# Fitting a helical minibinder to an archaeal ACT domain

The target, an ACT domain-containing protein from Archaea, poses a problem of mixed chemistry. Its site spans helix, strand and loop, with hydrophobic side chains lying beside acidic ones and polar backbone groups. A binder has to cover the greasy surface while compensating any polar group that it takes away from water.

The target sequence: MHKVDVVKLDSKGRILIPIDIRKTLGLREGMYLLLVADSERNEVRLTPFIDSGVKLARITVGLKDAPGALARIAGILAEIGVDLLFSESRTIRRGEEAEWIAVADLTNCNLDLDTMKEKLLADGRAISVRIEVYK

The starting minibinder, 77 residues long: QRDREIERRIEAFPEELSSAEALSRFSFEEAQLVFRFLGLLRQFRRERSSRRRRRLLARVLVAFEELQAAVRAALAR

Folding the sequences together gives this model.
Amino acid sequence: MHKVDVVKLDSKGRILIPIDIRKTLGLREGMYLLLVADSERNEVRLTPFIDSGVKLARITVGLKDAPGALARIAGILAEIGVDLLFSESRTIRRGEEAEWIAVADLTNCNLDLDTMKEKLLADGRAISVRIEVYK
Amino acid sequence: QRDREIERRIEAFPEELSSAEALSRFSFEEAQLVFRFLGLLRQFRRERSSRRRRRLLARVLVAFEELQAAVRAALAR
Repeated sequence: MHKVDVVKLDSKGRILIPIDIRKTLGLREGMYLLLVADSERNEVRLTPFIDSGVKLARITVGLKDAPGALARIAGILAEIGVDLLFSESRTIRRGEEAEWIAVADLTNCNLDLDTMKEKLLADGRAISVRIEVYK
Repeated sequence: QRDREIERRIEAFPEELSSAEALSRFSFEEAQLVFRFLGLLRQFRRERSSRRRRRLLARVLVAFEELQAAVRAALAR
């Protein structure tokens, strides 16, 4: 059975998730939610990160649009202890460049951000790397 | 006992995959299957509710089978 309600955006674009829905889903203050917007369906999906670490980051990697390129990045991230919570890719120029975006848990990664970027650029053969920690 | 053996094989698969030649042949869509499988496995390992664990295990198994098929397809190419 679905729970249904109506919420109103305020002047800052905020909504209040109703208390009964928060209790049903176990949502608490301070939890991170993955927000995915689907513009074709005109929908937003929110998914809680259960037991996520406190150090979350968005990782954006530019890659050659070629077989094996993304799997090479995945191998490096696994080796250095980066846990991926969400990822997706899109083609920038077919056969040339793609972009990969991920939300990652860095709690168990001992490398600093600059060293992570260097490994992805060198060993991972990334075209570009951006790592942005969430507050 | 059979469920526990399946769980052990699933949990060992990520290490086997990291050394597999199939990864060098993966399309981006195939690489995304790796991320989805590992994400579901992580959720399953952390879930304490018996009901939610059974639901997650079913999803893990589907993702695992899809990933195994992708590995076989990549090696055949």

All structures and binding outcomes here are computed predictions, with nothing measured. Each trial makes substitutions in the current lead, the best binder so far, and is compared with it.

## 1. R25V, F35T and R46E

The combination of R25V, F35T and R46E is worth a look, because it impairs predicted binding. In the current lead, binder F35 rests against target L70, A74, L84 and W100, binder R46 hydrogen-bonds to the backbone of target D51, and binder R25 is peripheral. Small, polar threonine probably covers the hydrophobic patch poorly, although the variant cannot be placed reliably enough to check. The starting design stays.

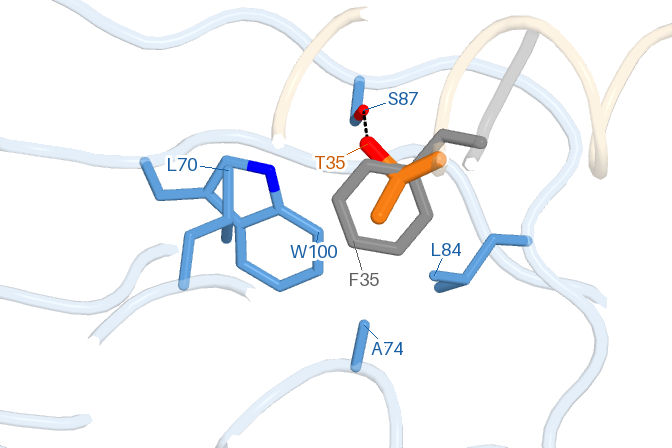
F35T, with the old side chain gray, the new one orange, and target L70, A74, L84, S87 and W100 blue. The close-ups each come from a single predicted structure, whose polar contacts are dashed; some don't hold up in repeat predictions, and the text doesn't count them.

## 2. R36N and G39A

According to the structural model, R36N with G39A decreases binding. Neither binder position has a consistent target partner in the starting design, and the variant's placement is uncertain, so the contacts do not explain the loss. The pair is dropped.

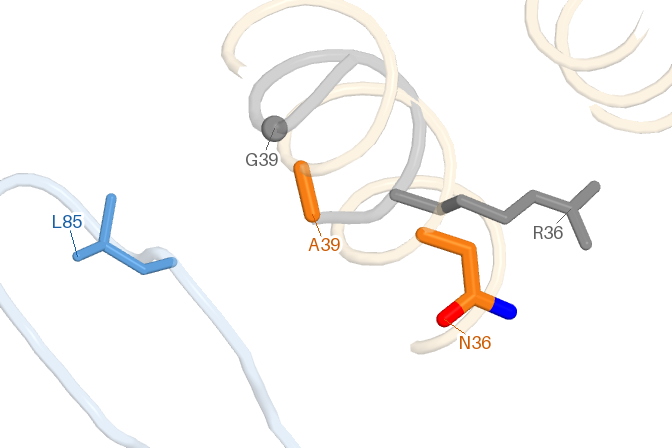
G39A and R36N, shown with target L85.

## 3. S24R, R25K and R46K

Put simply, S24R, R25K and R46K are predicted to make the binder stick less tightly. Binder S24 and R25 only graze target P67 and G68. Lysine at binder position 46 keeps the charge but may not reproduce arginine's hydrogen bond to the backbone of target D51. No dependable complex emerges to test that idea, and the current lead stands.

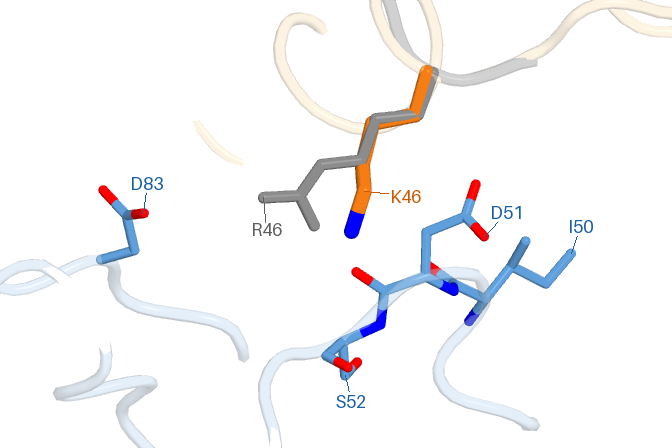
R46K overlaid on the earlier design's pose, with target I50, D51, S52 and D83.

## 4. R36N and L40F

R36N and L40F likely give a poorer binder than the current lead, by prediction. Neither original side chain holds a steady contact, and the variant has no well-defined binding mode, leaving the cause open. R36N is shared with trial 2 but appears alone in neither. Nothing is carried forward.

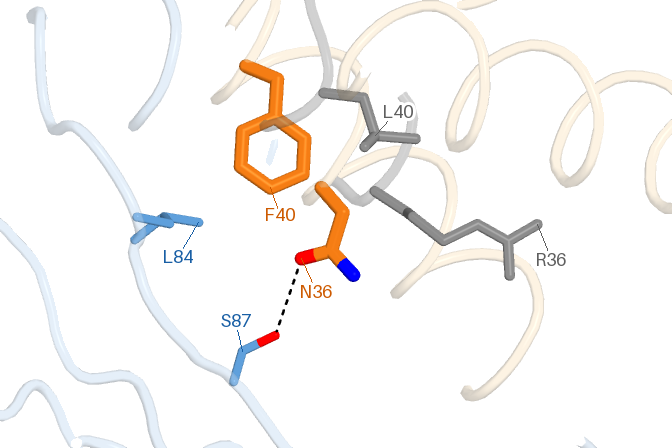
R36N and L40F, shown with target L84 and S87.

## 5. F28Y, R46N and E47W

The variant with F28Y, R46N and E47W underperforms the current lead in modelled binding. Binder F28 sits among target L63, A69, L70, S89 and A98, where an added hydroxyl might be awkward to bury. Asparagine may be too short to replace binder R46, while binder E47 only brushes target I50. These remain guesses, since the variant's position is unresolved, and it is set aside.

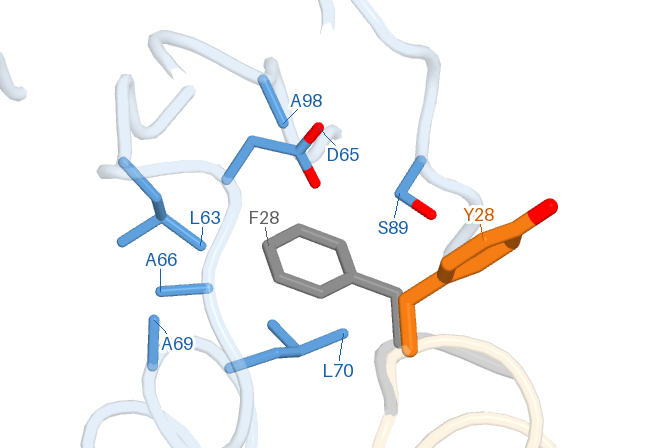
F28Y overlaid on the earlier design's pose, with target L63, D65, A66, A69, L70, S89 and A98.

## 6. F28P and Q32G

The pairing of F28P and Q32G is worth a look, because it improves predicted binding. Near the start of the binder's third helix, proline keeps phenylalanine's contacts with target L63 and A98, now meets D65 and A66, and makes a backbone hydrogen bond to target S89. Glycine gives up glutamine's hydrogen bond to target S87.

The whole binder shifts. Its Q43 now lies against target F49 and L85 and bonds to the L85 backbone, while packing is lost between binder F35 and target W100 and between binder R42 and target D83. Smaller side chains plausibly let the helix seat differently, though neither substitution can take sole credit. This becomes the current lead.

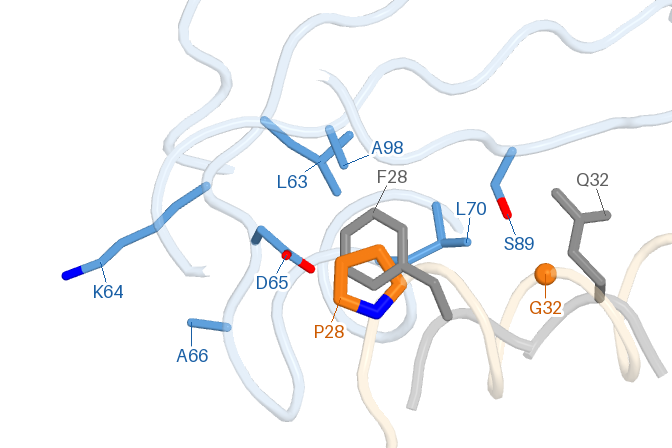
F28P and Q32G, shown with target L63, K64, D65, A66, L70, S89 and A98.

## 7. Q43H, R51Y and R59H

In the structural model, Q43H, R51Y and R59H decrease binding. Binder H43 still touches target F49 but loses the packing and backbone hydrogen bond at L85, perhaps because a rigid ring cannot reach as glutamine does. Binder Y51 loses arginine's bond to the backbone of target T24, and binder position 59 had little contact to lose. A new salt bridge from binder E29 to target R94 apparently does not compensate, so the current lead stays.

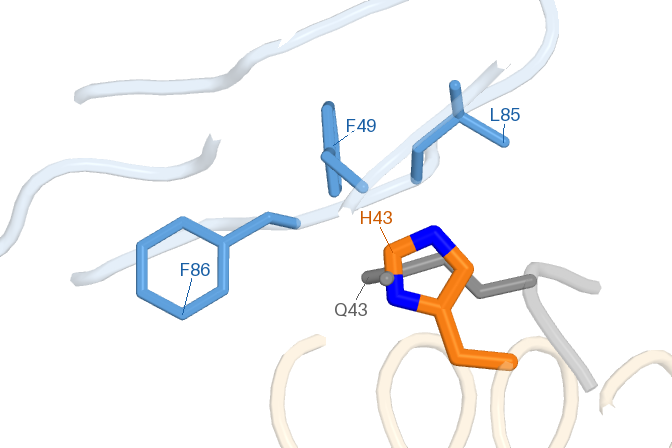
Q43H, shown with target F49, L85 and F86.

## 8. E29K and F35L

Put simply, with E29K and F35L the binder is expected to stick about as before. Binder position 29 is marginal with either charge. At binder position 35, leucine keeps target L70 and A74 and trades A71 and L84 for W100, suggesting that this patch accepts a hydrophobic side chain without an aromatic ring. The current lead is retained.

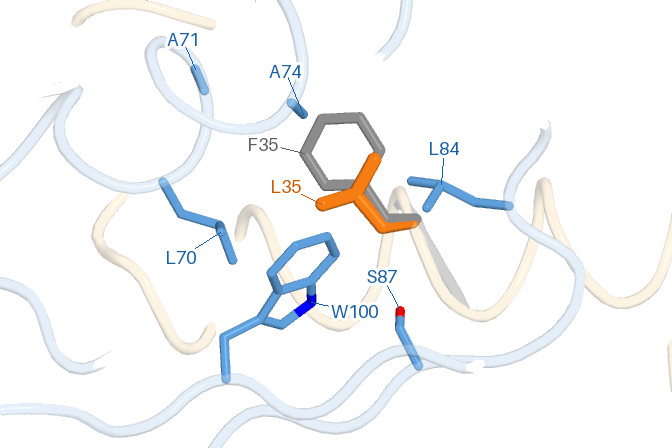
F35L, shown with target L70, A71, A74, L84, S87 and W100.

## 9. E29R, R36N and Q43R

E29R, R36N and Q43R yield what is predicted to be a poorer binder than the current lead. Since the shift in trial 6, binder R36 forms a salt bridge with target E88, whereas neutral asparagine merely rests on target S87. Binder R43 keeps its packing but bonds to the backbone of target P48 instead of L85, and binder position 29 stays marginal. Either altered polar contact could account for the decline. The variant is discarded.

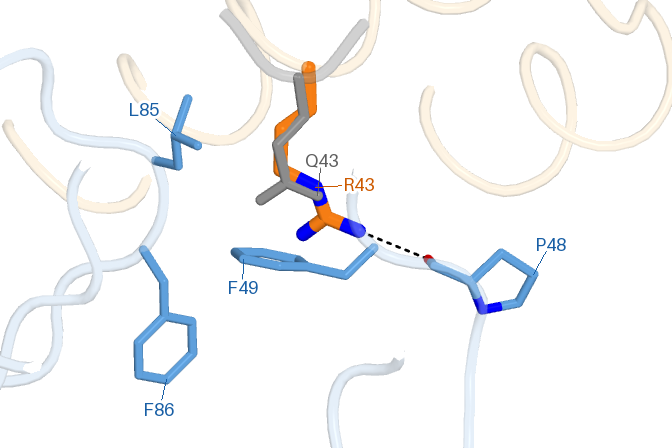
Q43R, shown with target P48, F49, L85 and F86.

## 10. R42Q and R51N

With R42Q and R51N, computed binding falls far below that of the current lead. Binder R42 normally pairs with target D83 and hydrogen-bonds to the backbone of target L84, while binder R51 reaches target T24 and L25. Both replacements are shorter and uncharged. Losing the salt bridge is a plausible cause, but there is no trustworthy structure of the variant, and it is not kept.

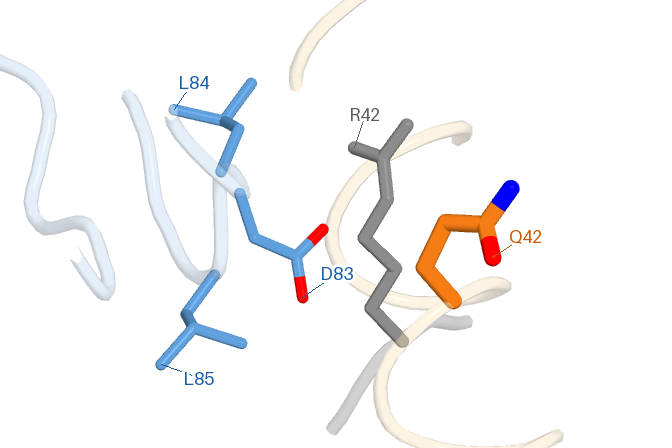
R42Q overlaid on the earlier design's pose, with target D83, L84 and L85.

## 11. L23P, S27D and F35Y

The set L23P, S27D and F35Y is worth a look, because it severely impairs predicted binding. The variant finds no convincing placement, and each change is suspect. Proline may disrupt the binder's second helix, aspartate brings negative charge near target D65, and tyrosine adds a hydroxyl to the hydrophobic contact with target L70, A71, A74 and L84. The current lead holds.

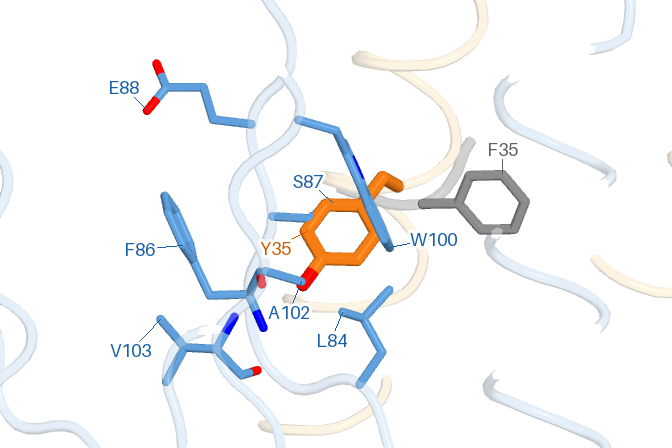
F35Y overlaid on the earlier design's pose, with target L84, F86, S87, E88, W100, A102 and V103.

## 12. S27V and R42Y

According to the model, S27V with R42Y greatly decreases binding. Binder S27 only skims the target loop from D65 to P67, so suspicion falls on the tyrosine, which cannot replace arginine's salt bridge to target D83. That reading agrees with trial 10, though this complex is also too uncertain to inspect. Neither substitution is kept.

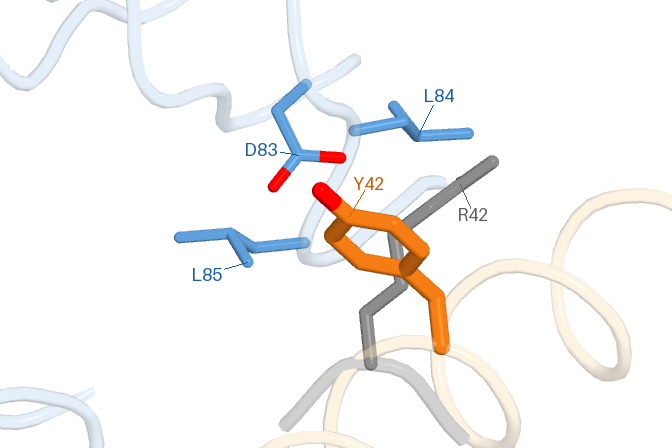
R42Y overlaid on the earlier design's pose, with target D83, L84 and L85.

## 13. F26T and G39M

In short, F26T and G39M are predicted to make the binder stick much less tightly. Binder F26 bonds to target G68 backbone to backbone, which threonine could in principle also do. Binder G39 faces target L84, L85 and F86, where methionine may find too little room. Without a reliable placement, crowding cannot be distinguished from a disturbed binder loop. The current lead is unchanged.

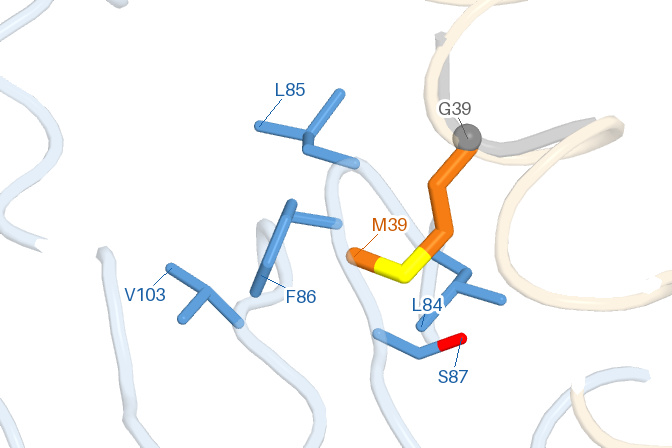
G39M overlaid on the earlier design's pose, with target L84, L85, F86, S87 and V103.

## 14. P14A, R51H and V62R

P14A, R51H and V62R likely give a better binder than the current lead, by prediction. Their own contacts do not explain why: binder positions 14 and 62 have no steady partner before or after, and binder H51 largely gives up arginine's hold on target T24 and L25.

Elsewhere, binder E29 gains a salt bridge to target R94, and target S87 gains a hydrogen bond with the backbone of binder G32 and packing from binder R36. Binder Q43 loses its packing against target L85. The benefit may be indirect, perhaps through how the binder's helices settle. All three substitutions are carried forward.

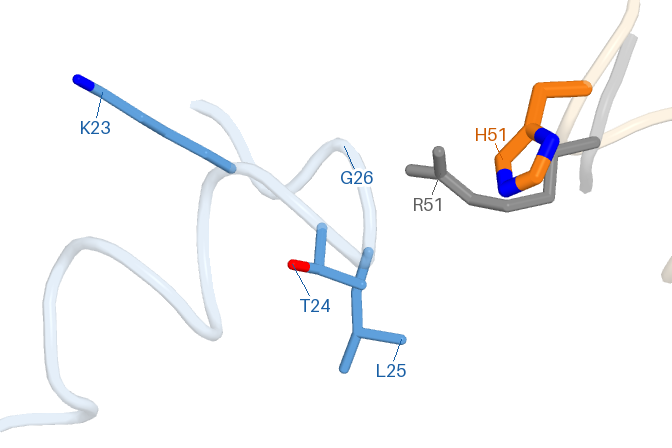
R51H, shown with target K23, T24, L25 and G26.

## 15. S24E, G39A and L40F

The variant with S24E, G39A and L40F outperforms the current lead in modelled binding. Binder E24 keeps the backbone hydrogen bond that serine made with target G68. Where glycine and leucine hardly reached the target, binder A39 now rests on target L85 and binder F40 on target F86, plausibly burying more hydrophobic surface. Binder R55 and R59 also engage target P48, although some packing is lost, including that of binder F35 on target L84.

This becomes the current lead. G39A and L40F both appeared in poorer variants earlier, alongside R36N and before the binder shifted, so a group's result is no verdict on each member.

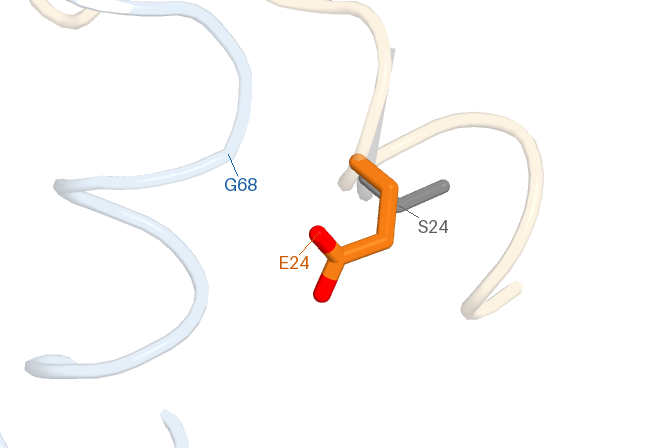
S24E, shown with target G68.

## 16. R36N, Q43T and R55A

The combination of R36N, Q43T and R55A is worth a look, because it weakens predicted binding. Binder N36 keeps the contacts with target S87 but loses the packing on F86 and the salt bridge to E88. Binder T43 scarcely reaches target L85, and binder A55 lets go of target P48. Each shorter side chain sheds contacts, so the cost may be shared. The current lead stays.

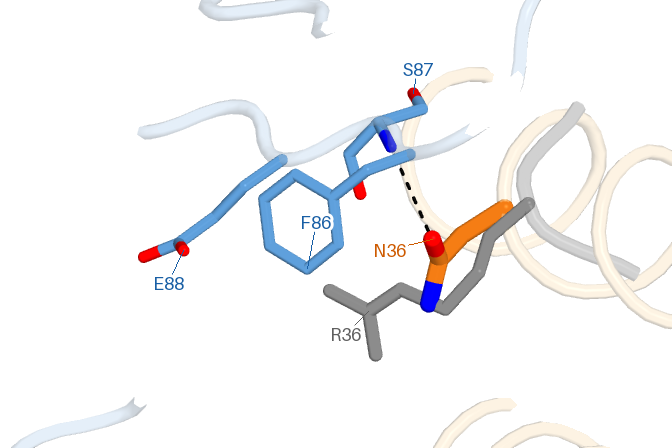
R36N, shown with target F86, S87 and E88.

## 17. A39M, R42M and R52W

According to the structural model, A39M, R42M and R52W sharply decrease binding. The substitutions remove the charges that pair binder R42 with target D83 and binder R52 with target D51, and put a long side chain where alanine meets target L85. Lost salt bridges and crowding are both reasonable explanations, though no clear binding mode is found. The variant is dropped.

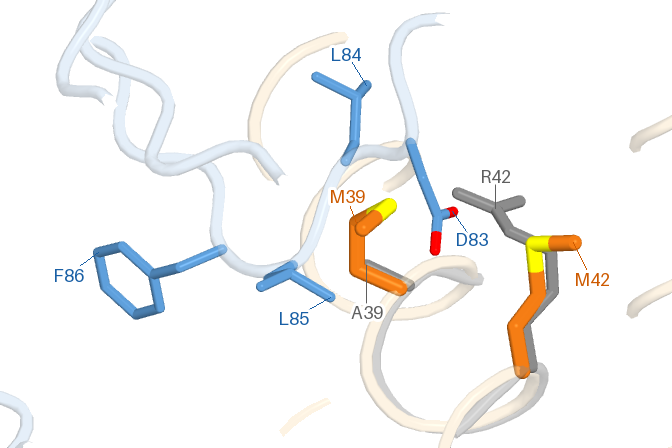
A39M and R42M overlaid on the earlier design's pose, with target D83, L84, L85 and F86.

## 18. P28H, R36I and R46E

Put simply, P28H, R36I and R46E are expected to make the binder stick far less tightly. Histidine may not fit where binder P28 nestles against target L63, D65, A66 and A98. Isoleucine cannot form a salt bridge with target E88, and glutamate could repel target D83, now the partner of binder R46. The variant's placement is too doubtful to separate these effects, and the current lead remains.

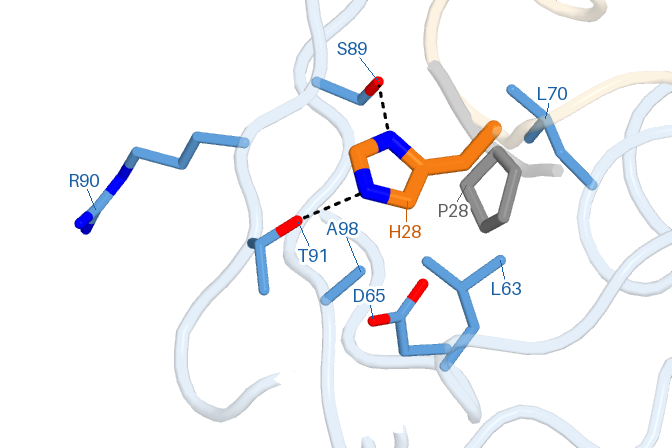
P28H, shown with target L63, D65, L70, S89, R90, T91 and A98.

## What this target wants from a binder

The best design overall comes from trial 15 and carries P14A, S24E, F28P, Q32G, G39A, L40F, R51H and V62R. Its predicted binding is far better than the starting design's, and its interface is modelled with confidence.

Its sequence: QRDREIERRIEAFAEELSSAEALERFSPEEAGLVFRFLAFLRQFRRERSSHRRRRLLARVLRAFEELQAAVRAALAR

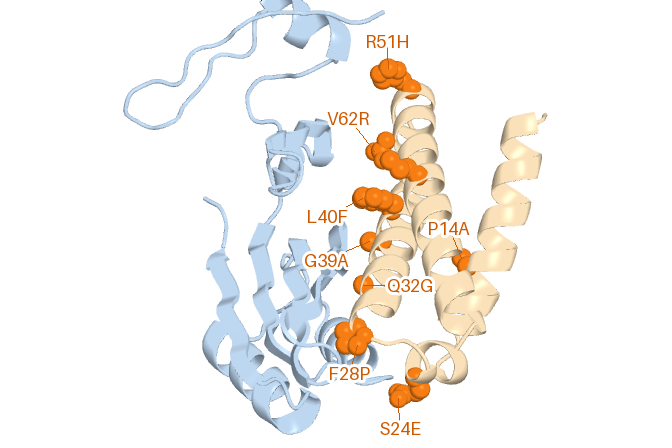
The whole final complex, with the target pale blue, the binder pale orange and the side chains that differ from the start as orange spheres.

The predictions favor a binder whose third helix lies along the target strand from D83 to S89. Because substitutions always came in groups, the preference at each position is an inference. Compact residues suit the close approaches: proline at binder position 28, glycine at 32 and alanine at 39. Larger hydrophobic residues suit binder position 35, where phenylalanine or leucine covers target L70 and A74, and binder position 40, where phenylalanine meets target F86.

Around this core, the predictions favor long polar side chains. Binder R36 pairs with target E88, binder R42 and R46 with target D83, and binder R52 with target D51, while binder Q43 bonds to the backbone of target L85. Binder positions 24 and 26 hold target G68 through their backbones, and binder R55 and R59 reach target P48.

The changes to avoid, on these predictions, are replacing the arginines that face the target's acids, especially binder R42, exchanging binder Q43, putting methionine's bulk at binder position 39, and bringing a hydroxyl to binder position 35.